# Heavy and light chain substitutions on an antibody Fv against a plant HIT domain protein

The target is a HIT domain-containing protein from Mesangiospermae, a group of flowering plants. The binder is an antibody Fv, a heavy and a light variable domain. Both structures and outcomes here are computed, by predicting each complex and scoring its interface; nothing has been measured.

Target sequence: MASRYISRLARVSSHLSPNPLMASEKEAALAAAPPSDSPTIFDKIIKKEIPSAVVFEDDKVLAFRDISPQAPTHILIIPKVKDGLSGLSKAEERHCEILGRLLYTAKLVAKQEGLEDGFRIVINDGPSGCQSVYHLHIHLLGGRQMNWPPG

Starting binder, heavy then light chain: VH: EVQLVESGAEVKKPGSSVKVSCMASGGTLSNSVISWVRQAPGQGLEWMGGINSNSGIANYAQKFQGRVTITADASTSTVYMELSSLRSEDTAVYYCARAGIGEPHYYFLHGFDVWGQGTTVTVSS VL: QSALTQPASLSGSPGQSITISCSGSSSDDEVGFFRSWYQQHPGKAPKLIIYDNSKRASGVSDRLSGSKSGTTASLTISGLQAEDEADYYCSSLLLNGRWVFGGGTKLTVL

## The site and the starting interface

Binder residues carry the prefix H: or L: and are numbered sequentially along each chain shown, not by an antibody scheme. Residues without a prefix belong to the target.

The site combines a greasy hollow with a polar rim. H:Y106 sits in the hollow, against I41, I45, F64, I67 and L76, while H:P104 packs on F42, L76, V133 and H137. Beside them, H:E103 hydrogen-bonds to N124, H137 and H139, the last two belonging to the histidine triad that gives the family its name. On the rim, H:N52 and H:S55 reach the loop around S68, P69 and Q70. The light chain covers I41, I50, P51, S52 and I67, mostly with hydrophobic side chains.

## H:F108G

H:F108 lies in CDR-H3 and makes no steady contact with the target. The substitution trims its large aromatic ring to glycine.

Scored H:F108G. Verdict: a predicted gain, and the substitution is carried forward. Glycine makes no steady contact either, but the modelled pose shifts. The contacts don't explain the improvement; a smaller, more flexible residue may let the loop settle differently.

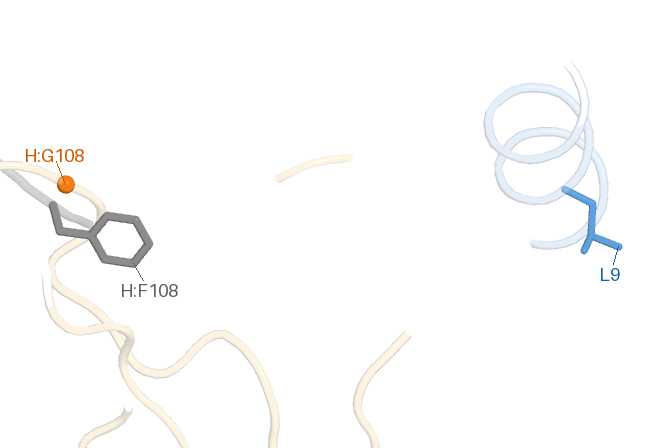
H:F108G near the target's L9, with the old side chain in gray, the new one in orange and the target residue in blue. The close-ups each come from a single predicted structure, whose polar contacts are dashed; the text counts only contacts that most of the models share.

## H:N52W with H:S55Y

Both positions are in CDR-H2. H:N52 hydrogen-bonds to S68 and to the backbone of P69; H:S55 also bonds to the backbone of P69 and packs on Q70. Both become large aromatics.

The H:N52W, H:S55Y mutant binds the target much worse, probably, so the baseline stands. The model settles on no reliable pose, leaving no new contacts to read. Bulky rings are likely a poor replacement for small polar groups here, though the pair cannot be separated.

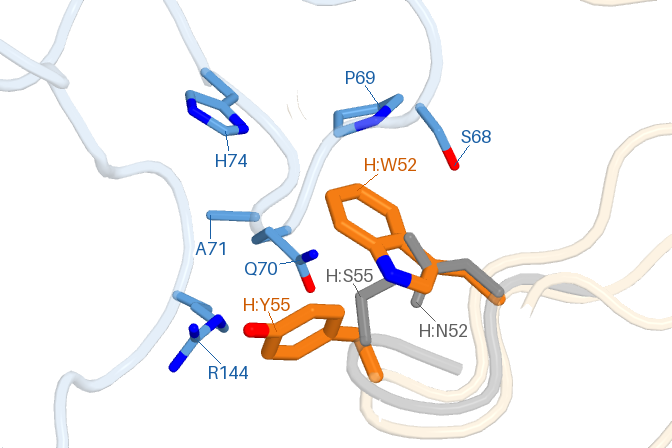
H:N52W and H:S55Y laid onto the earlier pose, with S68, P69, Q70, A71, H74 and R144 of the target.

## H:N52W with H:Y106Q

The same tryptophan now comes with a change in CDR-H3. H:N52 still bonds to S68 and the backbone of P69. H:Y106 packs on I45, I50, F64, I67 and L76, and becomes glutamine.

Under H:N52W with H:Y106Q, predicted binding to the target is much worse, and neither substitution is kept. Again the placement is too uncertain to give contacts. Glutamine is polar and has no ring, so it probably suits this greasy hollow poorly, but H:N52W may share the blame.

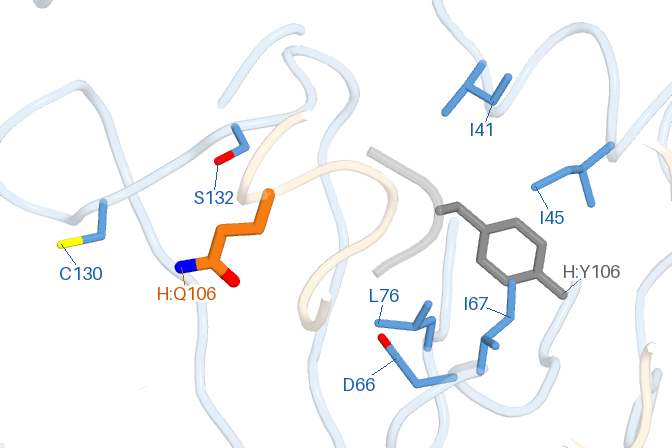
H:Y106Q laid onto the earlier pose, with I41, I45, D66, I67, L76, C130 and S132 of the target.

## L:L95D with L:G97F

These positions are in CDR-L3. L:L95 packs on P51 and S52, while L:G97 only grazes I67. One substitution introduces a negative charge, the other a large ring.

Binder with L:L95D and L:G97F: a far weaker hit than the baseline, by prediction, and the baseline is unchanged. No dependable pose emerges. A charged aspartate is likely a poor partner for P51, but the bulk added at L:G97 could matter as much.

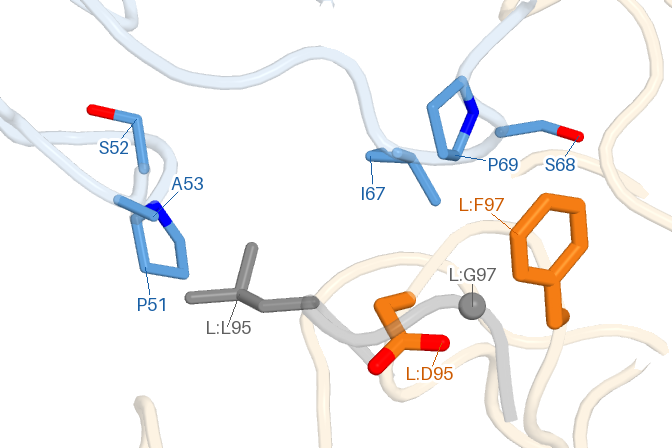
L:L95D and L:G97F laid onto the earlier pose, with P51, S52, A53, I67, S68 and P69 of the target.

## H:S55T with L:L95I

Both substitutions are conservative. H:S55 bonds to the backbone of P69 and packs on Q70; threonine keeps its hydroxyl and adds a methyl. L:L95 packs on P51 and S52; isoleucine is equally greasy, with a different shape.

The predicted binding call for H:S55T with L:L95I against the target is a large loss, and both are dropped. The new side chains cannot be placed with confidence. Polarity is preserved at both positions, so simple chemistry does not account for so large a drop.

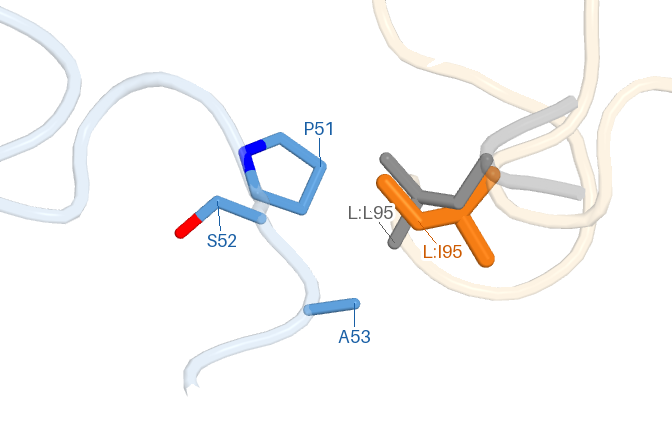
L:L95I laid onto the earlier pose, with P51, S52 and A53 of the target.

## H:H105K

H:H105, in CDR-H3, makes a hydrogen bond from its own backbone to D66, and its side chain packs on I67 and S68. Lysine is longer and positively charged.

Versus the baseline, H:H105K binds much worse, as modelled, and is not kept. Yet the listed contacts are all retained: the backbone bond to D66 and the packing on I67 and S68. They don't explain the loss, and nor does charge alone, since lysine should be welcome near an aspartate.

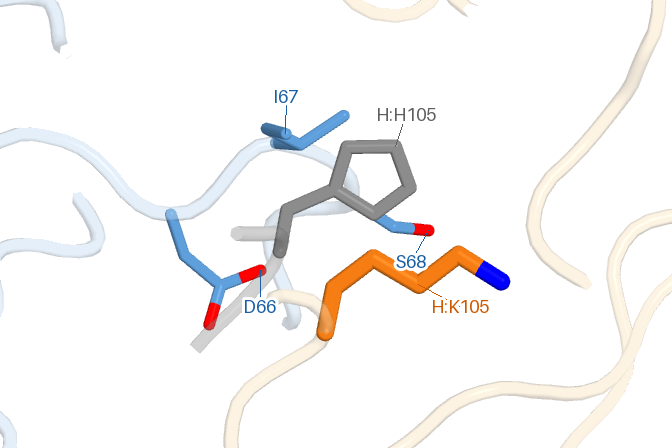
H:H105K with D66, I67 and S68 of the target.

## H:N52Y with H:E103L

H:N52 bonds to S68 and the backbone of P69. H:E103 hydrogen-bonds to N124, H137, H139 and the backbone of S132, and packs on the first three. The substitutions bring in a tyrosine and a leucine.

Scored H:N52Y with H:E103L. Verdict: a large predicted loss; the baseline stays. No trustworthy pose is found. Leucine cannot make the glutamate's side-chain hydrogen bonds, which probably hurts among these polar partners, although H:N52Y is also a candidate.

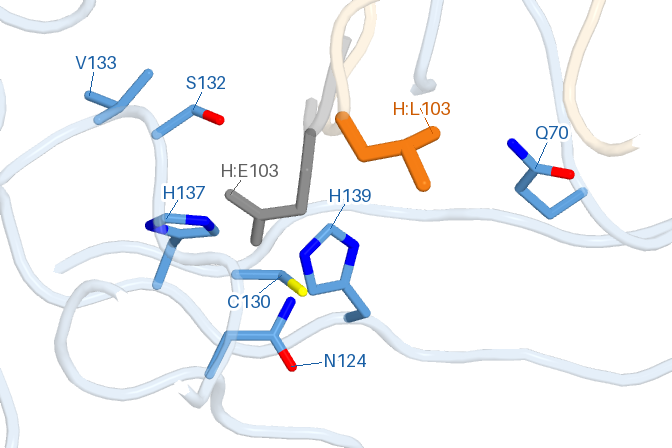
H:E103L laid onto the earlier pose, with Q70, N124, C130, S132, V133, H137 and H139 of the target.

## H:P104L with H:Y107H

Both are neighbors in CDR-H3. H:P104 packs on F42, L76, V133 and H137; H:Y107 packs on S132 and V133.

The H:P104L, H:Y107H mutant binds the target better, probably, and both substitutions join the baseline. H:L104 keeps every earlier contact and adds H139, while H:H107 adds A32. Nearby, H:E103 gains a hydrogen bond to S132 and packing on Q131, and H:N31 now packs on E25; H:Y106 loses L76. A larger greasy side chain likely fills the space by F42 and V133 better than proline, but the two effects are not separated.

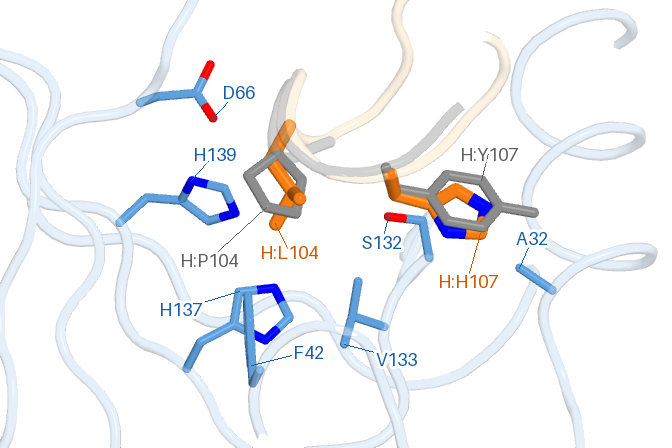
H:P104L and H:Y107H with A32, F42, D66, S132, V133, H137 and H139 of the target.

## L:D29I

L:D29 is in CDR-L1 and packs on P51. Isoleucine replaces its charge with a greasy, branched side chain.

Under L:D29I, predicted binding to the target is much worse, and aspartate stays. No contacts can be assigned to the new residue. A greasy side chain should tolerate P51, so the single known contact does not explain the result; the aspartate's charge may matter in some way the contacts don't show.

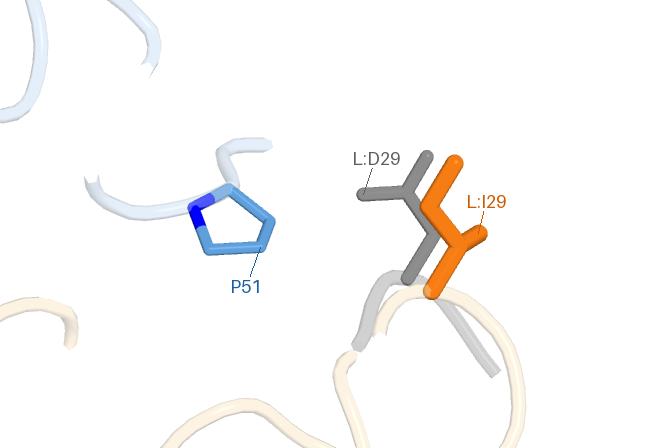
L:D29I laid onto the earlier pose, with P51 of the target.

## H:V33G with L:L94I

H:V33, in CDR-H1, lies at the edge of contact with S68, and L:L94, in CDR-L3, is similarly marginal to I67. The first loses its side chain; the second only changes shape.

Binder with H:V33G and L:L94I: a far weaker hit than the baseline, by prediction, so neither is adopted. H:G33 has no steady contact and L:I94 still just reaches I67. H:N52 loses its bonds to S68 and its backbone, while H:Y106 gains one to the backbone of R65. Removing valine's bulk may disturb the neighboring loops, but the pair leaves this open.

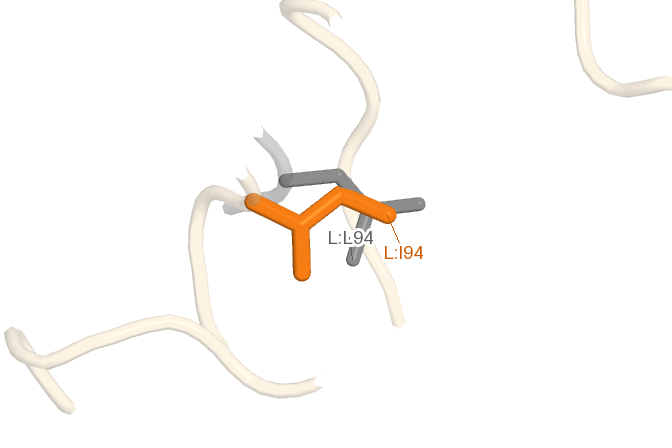
L:L94I, with no target residue close enough to be drawn.

## H:E103P with L:D29F

H:E103 now bonds to N124, S132, H137, H139 and the backbone of S132, and also packs on Q131. L:D29 packs on P51. They become proline and phenylalanine.

The predicted binding call for H:E103P with L:D29F against the target is a large loss, and the baseline holds. The pose is unreliable. Proline's side chain has neither charge nor hydrogen-bonding ability, a likely handicap at H:E103, though the change at L:D29 may contribute.

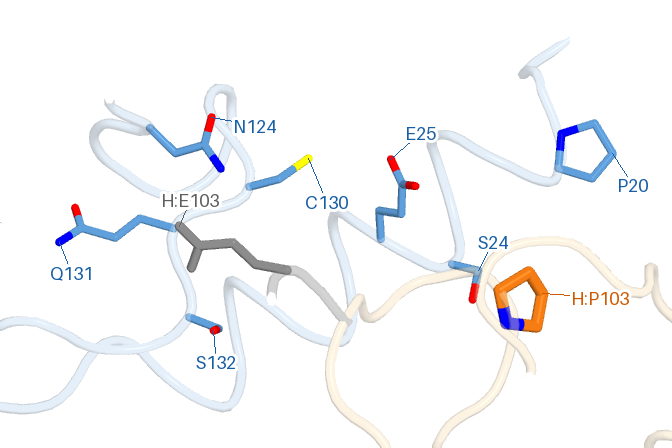
H:E103P laid onto the earlier pose, with P20, S24, E25, N124, C130, Q131 and S132 of the target.

## H:H105G with L:L95V

H:H105 bonds to D66 through its backbone and packs on I67 and S68. L:L95 packs on P51 and S52. Both substitutions make the side chain smaller.

Versus the baseline, H:H105G with L:L95V binds better, as modelled, and both are carried forward. H:G105 keeps the backbone bond to D66 without the side-chain packing. L:V95 holds P51 and S52 and adds A53, and H:Y106 gains I50. H:N52 loses its bonds to S68, so those are evidently not essential to a good prediction. Valine stays greasy in a smaller form, which may suit this patch, but credit cannot be divided.

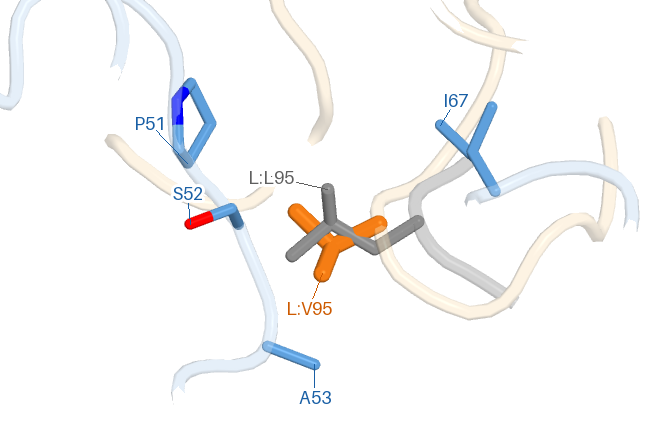
L:L95V with P51, S52, A53 and I67 of the target.

## H:E103S with H:D113Y

H:E103 has the same broad set of polar contacts as before. H:D113, late in CDR-H3, has no steady target contact. They become serine and tyrosine.

Scored H:E103S with H:D113Y. Verdict: a large predicted loss, and glutamate and aspartate remain. H:S103 bonds only to S132 and the backbone of C130, giving up N124, H137 and H139. H:Y113 just brushes L21, and H:Y106 loses I50. Serine is probably too short to replace glutamate, though H:D113Y is not cleared.

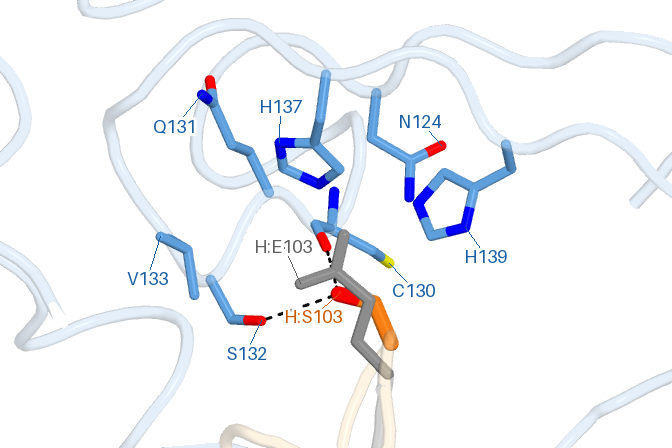
H:E103S with N124, C130, Q131, S132, V133, H137 and H139 of the target.

## L:E30F

L:E30, in CDR-L1, makes no steady target contact. Phenylalanine exchanges its charge for a large ring.

The L:E30F mutant binds the target worse, probably, and is left out. The new ring finds no steady contact either, yet the pose shifts: H:Y106 loses I50 and gains a bond to the backbone of R65, while L:V95 loses A53. An exposed greasy ring without a partner may be unfavorable, but that is only a guess.

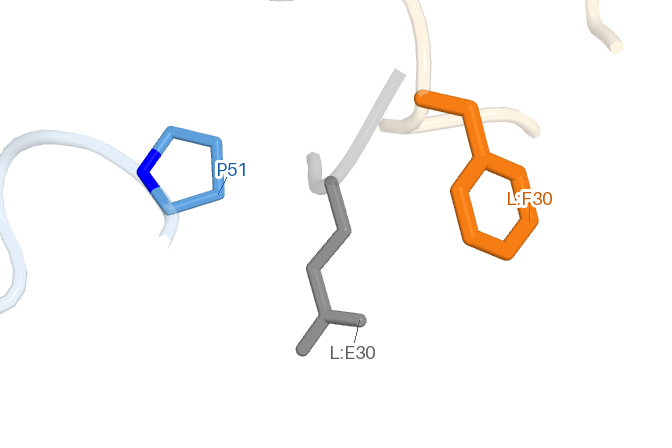
L:E30F with P51 of the target.

## The final design

The best design carries H:F108G, H:P104L, H:Y107H, H:H105G and L:L95V. It is predicted to bind far better than the start, with a confidently modelled interface.

Final binder, heavy then light chain: VH: EVQLVESGAEVKKPGSSVKVSCMASGGTLSNSVISWVRQAPGQGLEWMGGINSNSGIANYAQKFQGRVTITADASTSTVYMELSSLRSEDTAVYYCARAGIGELGYHGLHGFDVWGQGTTVTVSS VL: QSALTQPASLSGSPGQSITISCSGSSSDDEVGFFRSWYQQHPGKAPKLIIYDNSKRASGVSDRLSGSKSGTTASLTISGLQAEDEADYYCSSLLVNGRWVFGGGTKLTVL

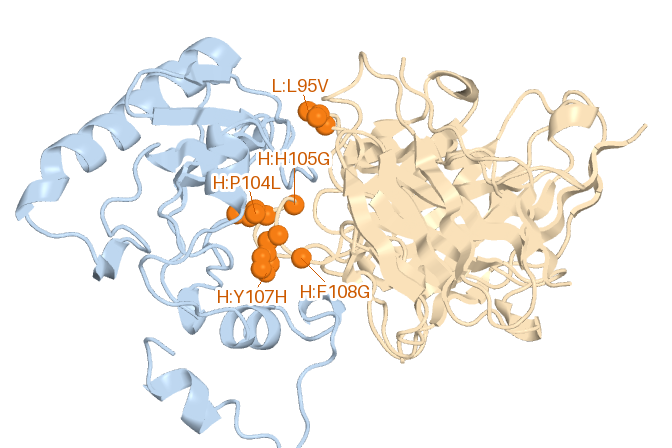
The whole final complex, target in pale blue and binder in pale orange, with the side chains that differ from the start as orange spheres.

## What this target wants from a binder

The predictions favor a CDR-H3 that is greasy at its center and polar at its edge. At H:106, an aromatic side chain fits the hollow of I45, I50, F64 and I67; glutamine lost, though only alongside H:N52W. At H:104, leucine is favored against F42, L76 and V133, with histidine beside it at H:107, the two having been tested only together.

At H:103, keep glutamate. It alone gathers N124, S132, H137 and H139, and leucine, proline and serine all lost, each with a partner substitution. At H:105, the backbone bond to D66 survives in every version, so a small residue is enough; lysine, tested alone, is best avoided.

In CDR-H2, small polar side chains at H:52 and H:55 suit the loop at P69 and Q70. Aromatics at H:52 lost each time, never in isolation. On the light chain, L:95 wants a compact greasy residue against P51, S52 and A53: valine was in a winning pair, aspartate and isoleucine in losing ones. Leave L:D29 and L:E30 alone, since replacing either by itself was predicted to hurt, for reasons the contacts don't reveal.